Mutating a minibinder against ribosomal protein bS6

The starting design was a 90-residue minibinder set against small ribosomal subunit protein bS6 from a Planctomycetota bacterium.

Target sequence: MADLMPELRGDIEPKPRLYEGMFIVDINRVGTDDRSVKRAVHSLLEKHGAKVLVSTRWAEREFCYPIKKQTRGIYHLVYFECKPEKIAEIKRDCYLSGDILRVMMLRVKRVPDKVALPDGGSLELDKERTTI

Starting binder: GPRYRAVIDNVADPRVAEILDELARLVLARELDDGEPVDVDGFTVTPMPAPYVDGDNRVFRFYVRPADEDEDDPDYEVDRVILRLLPPGQ

In silico complex, binder last:
């Protein structure tokens, strides 16, 4: 009886938004195989209720200068839905985890059909390509 | 001036090409920090982590949006700039 207006309760909560995230992964802690990289990244996101839509390796490259004593890492690209108030918590968890050297998350309007690659080609993104 | 090549991905504002020389200058002067927005000639420019090596080039990436746009607006568009600094001339 007390829960006669569930739709009002839903309207009060902040709505999820779409984000692009680039995760720079410490390959010495995580390894370089796709399953291990995805597990490290997705666990940090899913802990905060984020829903991963696209998750793919963008590149593996040597850094211009060391980051936390690492000279090389994986650039892992993710598109995910998340409540905006969780973004700061995800950033903090990435900073503390040790598995993630750097992260940037940007609010975006949509998942693009493709993205540019470092070599000048493009990577087609398909939401059905998420394997988690 | 510095030697560079640039690619602008998903061009939302063609004026972004006009700031490339200044972006290269800021990179060489080490005046940019990853994830920290700066204003450049009417654009807000956010350096992306982590600059990487590709052959003899150093590659820097940026998100670029007009400075007068609200980043919380779901309709705003962002250009992605990939700047490849060539080694100094011989």

The binder lay across the target's strands and an adjoining loop. Its Pro51 and Val53 formed backbone hydrogen bonds with target Cys64 and Glu62, while its Tyr52 sat among target Trp58, Arg61, Tyr75 and Pro118. Binder Thr46, Met48, Pro49 and Tyr63 covered target Met104, and binder Tyr63 and Arg80 made polar contacts with target Glu20.

All structures and binding effects here, however plausible, were computed and not measured. Each variant was built on the baseline, meaning the best design up to that point, and compared with it.

1. P47A replaced a proline in binder strand 3 that only grazed target Met104. The predicted effect on binding was negligible, and the baseline stood. Alanine grazed Met104 too, suggesting that the proline ring contributed little.

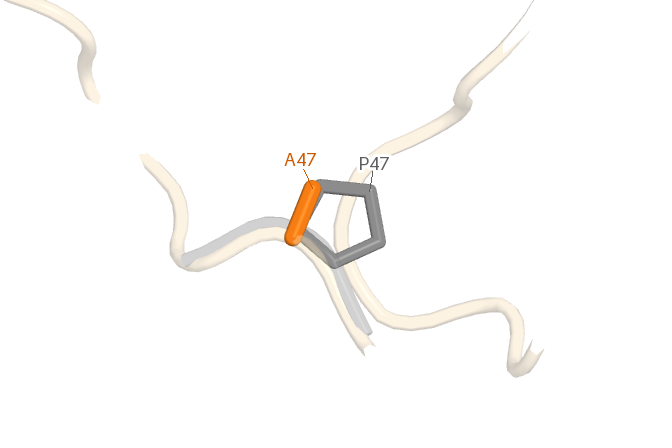
P47A, with no target residue near enough to draw; close-ups show the old side chain in gray, the new in orange and target residues in blue. Each close-up shows one of several predicted models, with close polar atoms joined by dashes; only those that persist from model to model count as bonds in the text.

2. P49K changed a binder loop proline resting against target Arg102 and Met104. With lysine, the complex was predicted to be about as stable as before, and the mutation was not kept. Both contacts survived, perhaps because the hydrocarbon stem of lysine could stand in for the ring.

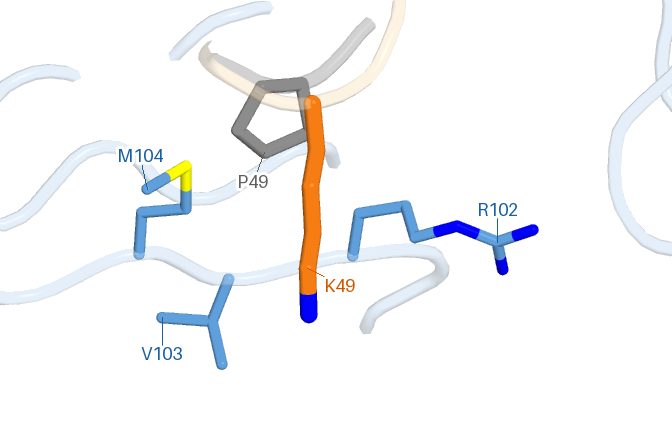
P49K with target Arg102, Val103 and Met104.

3. T46S and R84E came together. Binder Thr46 had lain against target Met104, and Arg84, in strand 6, had brushed target Pro118. Predicted affinity fell sharply, and both were discarded. Ser46 still reached Met104, but Glu84 had no stable partner. The pose shifted, and binder Ala50 lost its contact with target Phe63 and its hydrogen bond to Tyr75. The missing methyl group, the reversed charge or both could have been responsible.

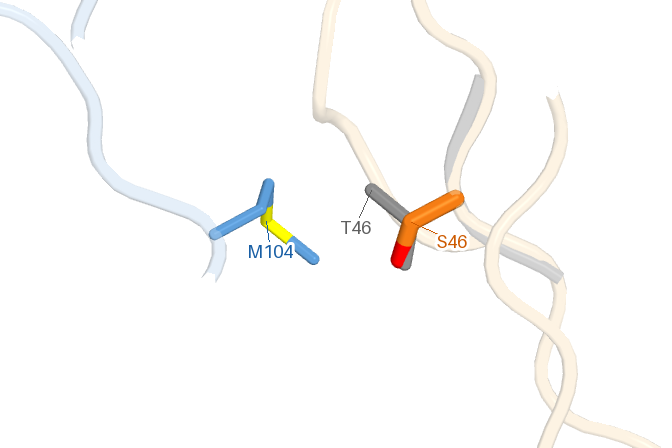
T46S with target Met104, the old binder superimposed on the new pose.

4. P51K replaced the binder loop proline that touched target Cys64 and Tyr65. This variant engaged the target far less strongly in the model and was dropped. Lysine kept the backbone hydrogen bond to Cys64 but lost Tyr65, and neighboring Ala50 lost target Phe63. Proline probably both stiffened the loop and offered a compact surface to the aromatic ring.

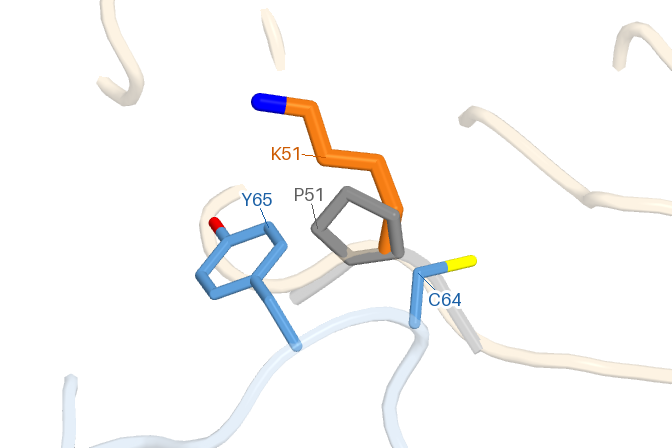
P51K with target Cys64 and Tyr65.

5. A50F enlarged a binder loop residue that touched target Phe63 and Tyr75, with a backbone hydrogen bond to the latter. Predicted binding was roughly steady, so alanine stayed. Phenylalanine retained these interactions and also reached target Ile24, Ile67, Leu101 and Arg102. There was evidently room for a ring, though the contacts did not explain why filling it brought no gain.

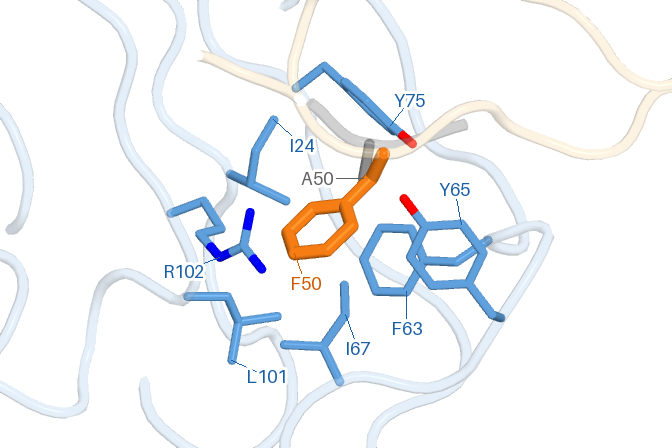
A50F with target Ile24, Phe63, Tyr65, Ile67, Tyr75, Leu101 and Arg102.

6. R58E and Y76F altered binder Arg58, which leaned on target Cys64 from strand 5, and Tyr76, a loop residue skimming target Leu106 and Arg107. Their joint effect on predicted binding was essentially neutral, and neither was retained. Glu58 still met Cys64, suggesting that this contact did not depend on charge, while Phe76 only brushed target Lys109.

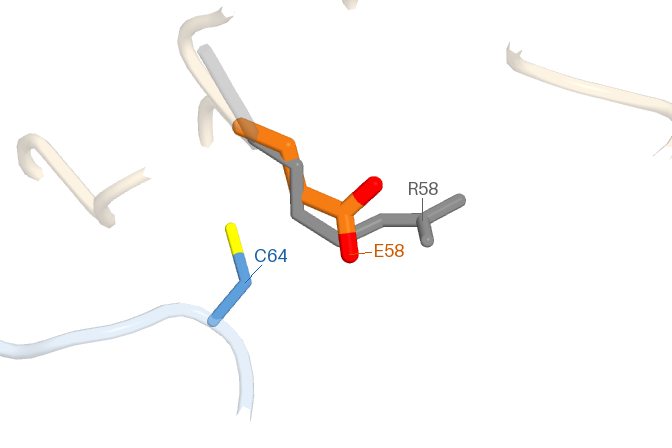
R58E with target Cys64.

7. G35D and Y52F were combined. Binder Gly35, in a loop, had scarcely reached target Met104, while Tyr52, in strand 4, had nestled among target Trp58, Arg61, Tyr75 and Pro118. The modelled complex was more stable, and this variant became the baseline. Asp35 settled against Met104, and Phe52 kept the same neighbors without a hydroxyl. Binder Asp54 gained a salt bridge to target Arg61, and binder Asp9 a hydrogen bond to the backbone of target Ala116. A less polar ring may have suited the largely aromatic site, but neither mutation could be credited alone.

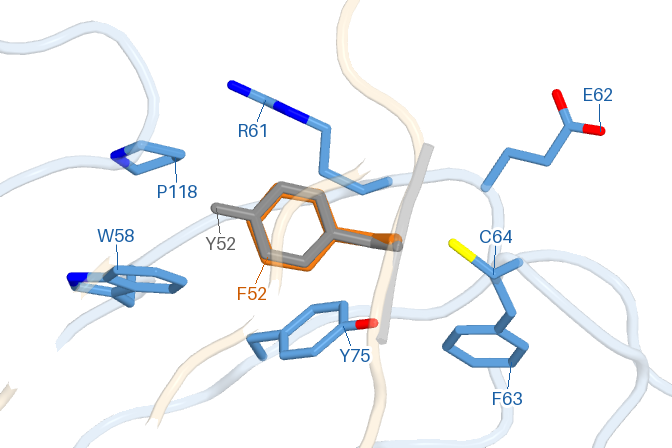
Y52F with target Trp58, Arg61, Glu62, Phe63, Cys64, Tyr75 and Pro118.

8. D9E and P49G changed binder Asp9, which touched target Val115 and hydrogen-bonded to Ala116 from strand 1, and Pro49, which met target Arg102 and Met104. Predicted affinity decreased, and the pair was set aside. Glu9 made no lasting contact, and Gly49 hardly reached either former partner. Since lysine had been tolerated at 49, that position may simply have needed some side-chain bulk, although the longer acid at 9 could also have been at fault.

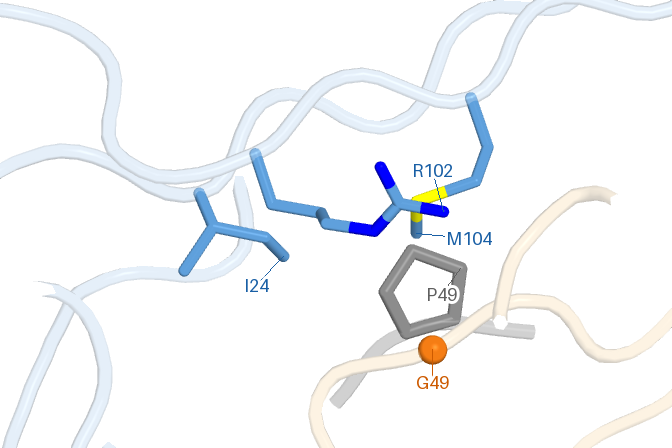
P49G with target Ile24, Arg102 and Met104.

9. D39E lengthened an acidic side chain in binder strand 2 that had no regular contact with the target. The variant was predicted to bind more strongly and became the baseline. Glu39 also stayed clear of the target. Elsewhere, binder Leu28 met target Cys64, Arg30 met Tyr65, and Asp34 formed a salt bridge with Arg102, while Asp9 released Ala116 and Asp35 left Met104. Any benefit was presumably indirect, perhaps through the seating of the binder's helix and following loop.

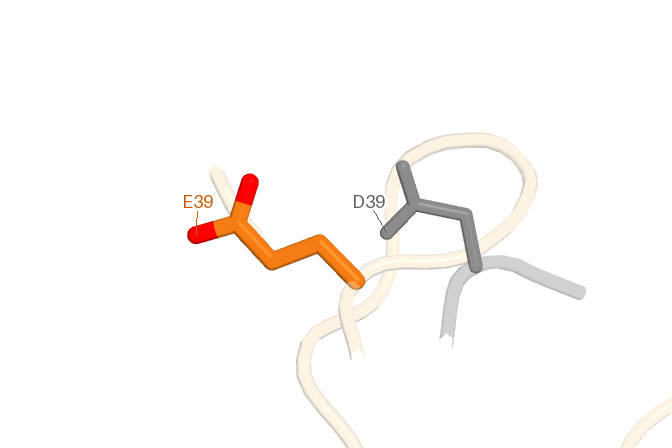
D39E, with no target residue near enough to draw.

10. R61Y replaced the binder's Arg61, in strand 5, which by now formed a salt bridge with target Glu20 and lay against Trp58. Predicted binding was lower, and arginine stayed. Tyrosine found no consistent partner, and the new contacts of binder Leu28, Arg30 and Asp34 vanished. Removing the positive charge beside Glu20 was a likely cause.

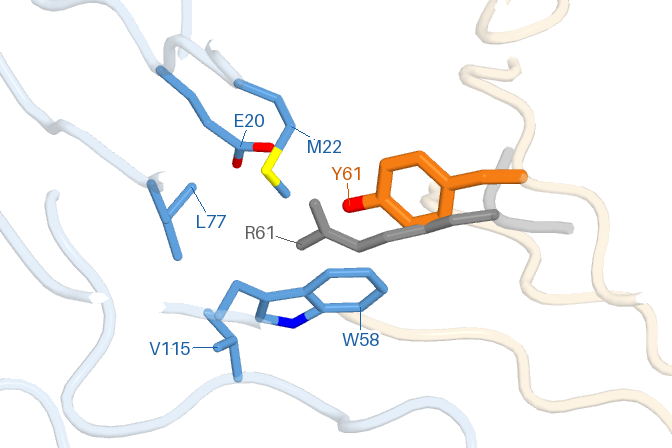
R61Y with target Glu20, Met22, Trp58, Leu77 and Val115.

11. T46V accompanied R61Y, changing the binder threonine beside target Met104 as well as the arginine contacting Glu20 and Trp58. The predicted effect was strongly unfavorable, and the baseline remained. Val46 still touched Met104, and Tyr61 now met target Met22 and Trp58, without the salt bridge. The drop exceeded that for R61Y alone, hinting that the threonine hydroxyl mattered, at least in this background, though the contacts did not show how.

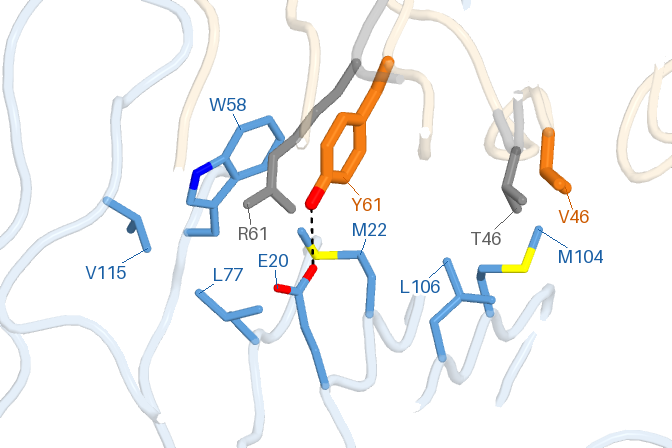
R61Y and T46V with target Glu20, Met22, Trp58, Leu77, Met104, Leu106 and Val115.

12. R15E reversed a charge in binder helix 1, at a position with no persistent target contact. The complex was predicted to be less stable, and the mutation was rejected. Glu15 made no contact either, yet binder Leu28, Arg30 and Asp34 lost their target partners. An extra negative charge on an already acidic binder may have unsettled the helix, but no direct interaction accounted for the result.

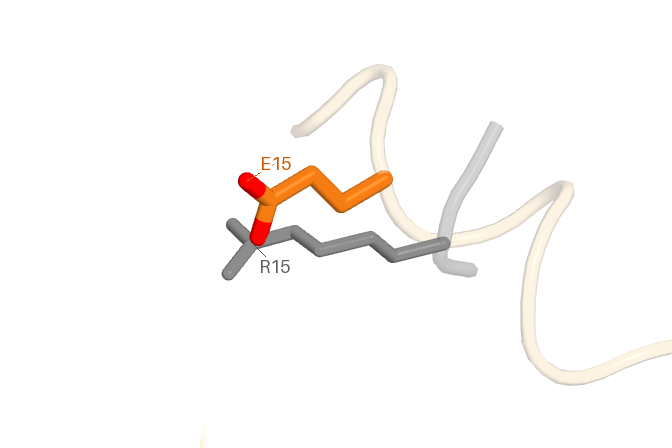
R15E, with the old binder superimposed on the new pose and no target residue near enough to draw.

13. V27I added a carbon to a binder helix 1 residue that just reached target Tyr65. Predicted affinity was largely maintained, and the baseline did not change. Isoleucine made fuller contact with the ring, but the added surface was apparently too small to matter.

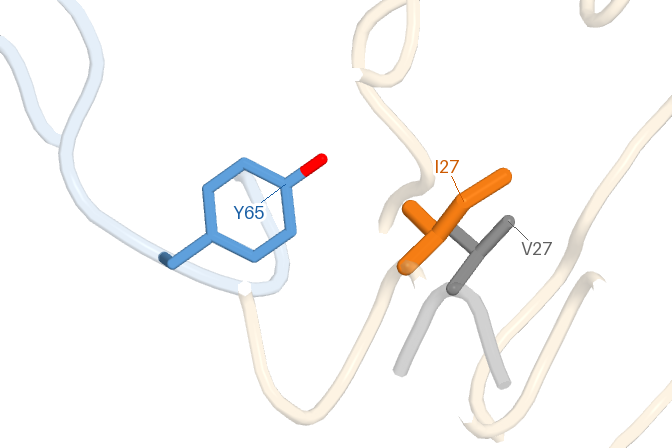
V27I with target Tyr65.

14. A12D put a charge on a binder loop residue that did not regularly touch the target. The variant bound about as strongly as the baseline in the model and was not adopted. Aspartate likewise stayed out of the interface, and binder Glu71 lost target Arg107 at no evident cost.

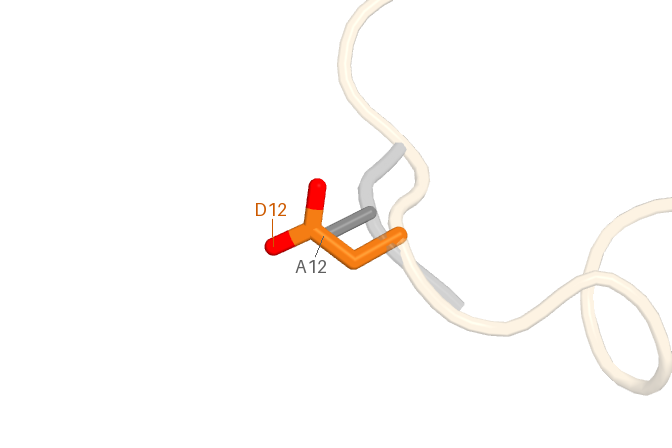
A12D, with no target residue near enough to draw.

15. T44V exchanged a hydroxyl for a methyl group in binder strand 3, at a position lacking sustained target contact. Predicted binding barely moved, so threonine remained. Valine, similar in shape and well suited to strands, made no contact either. A backbone hydrogen bond from binder Pro74 to target Lys109 disappeared, suggesting that it was dispensable.

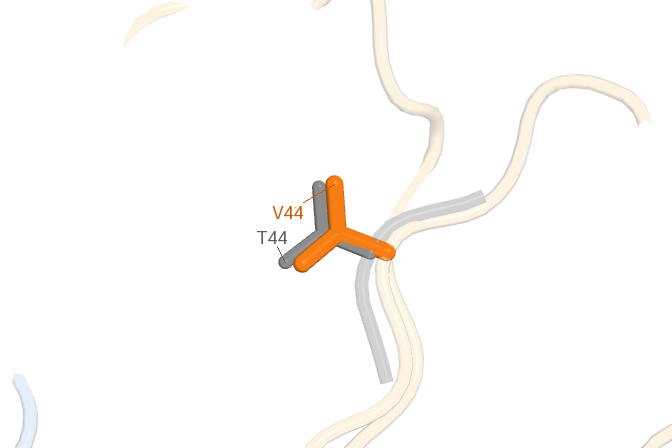
T44V, with no target residue near enough to draw.

16. R61F put a nonpolar ring in place of binder Arg61, the partner of target Glu20 and Trp58. The predicted effect was markedly unfavorable, and the variant was discarded. Phenylalanine kept Trp58 but could not pair with Glu20, and binder Leu28 and Arg30 again lost target Cys64 and Tyr65. As with tyrosine, aromatic surface seemed unable to replace the charge.

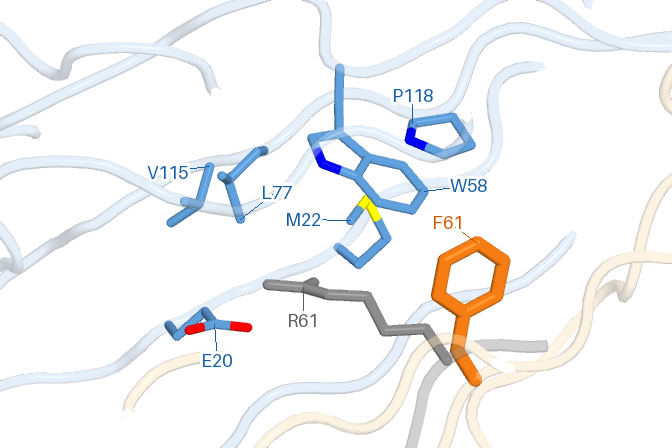
R61F with target Glu20, Met22, Trp58, Leu77, Val115 and Pro118.

The best design was variant 9, carrying G35D, Y52F and D39E. It was predicted to bind far better than the starting design, with a confidently modelled interface in which binder Asp34 and Asp35 both formed salt bridges with target Arg102.

Final binder: GPRYRAVIDNVADPRVAEILDELARLVLARELDDDEPVEVDGFTVTPMPAPFVDGDNRVFRFYVRPADEDEDDPDYEVDRVILRLLPPGQ

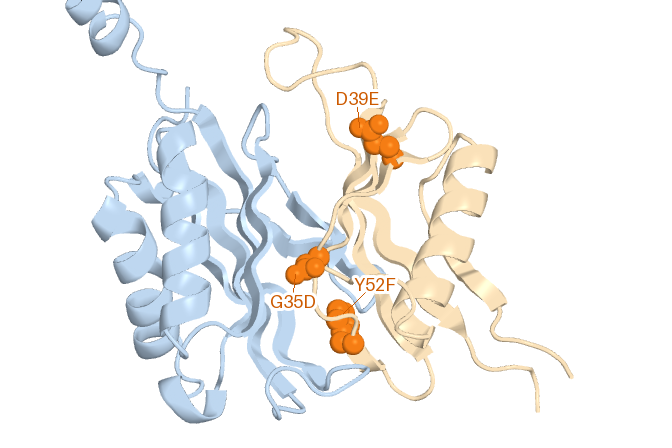
The final complex, with the target in pale blue, the binder in pale orange and the side chains that differ from the start as orange spheres.

The predictions favored a binder that paired its backbone with target Glu62 and Cys64, held proline at 51 against Tyr65, and placed an aromatic ring at 52 among Trp58, Tyr75 and Pro118. Binder position 49 appeared to need a side chain able to cover target Arg102 and Met104, and threonine was the safest choice at 46. Target Glu20 was best met by arginine at binder position 61, alongside Tyr63 and Arg80. The preferred design also set acidic residues opposite target Arg102 and brought binder Leu28 and Arg30 against target Cys64 and Tyr65.

The predictions argued against aromatic rings at binder position 61, lysine at 51 and glutamate at 15, and against the pairs T46S with R84E and D9E with P49G. Extra hydrophobic bulk at 27 or 50 added contacts without improving predicted binding, whereas glutamate at 39 was favored without any direct contact of its own.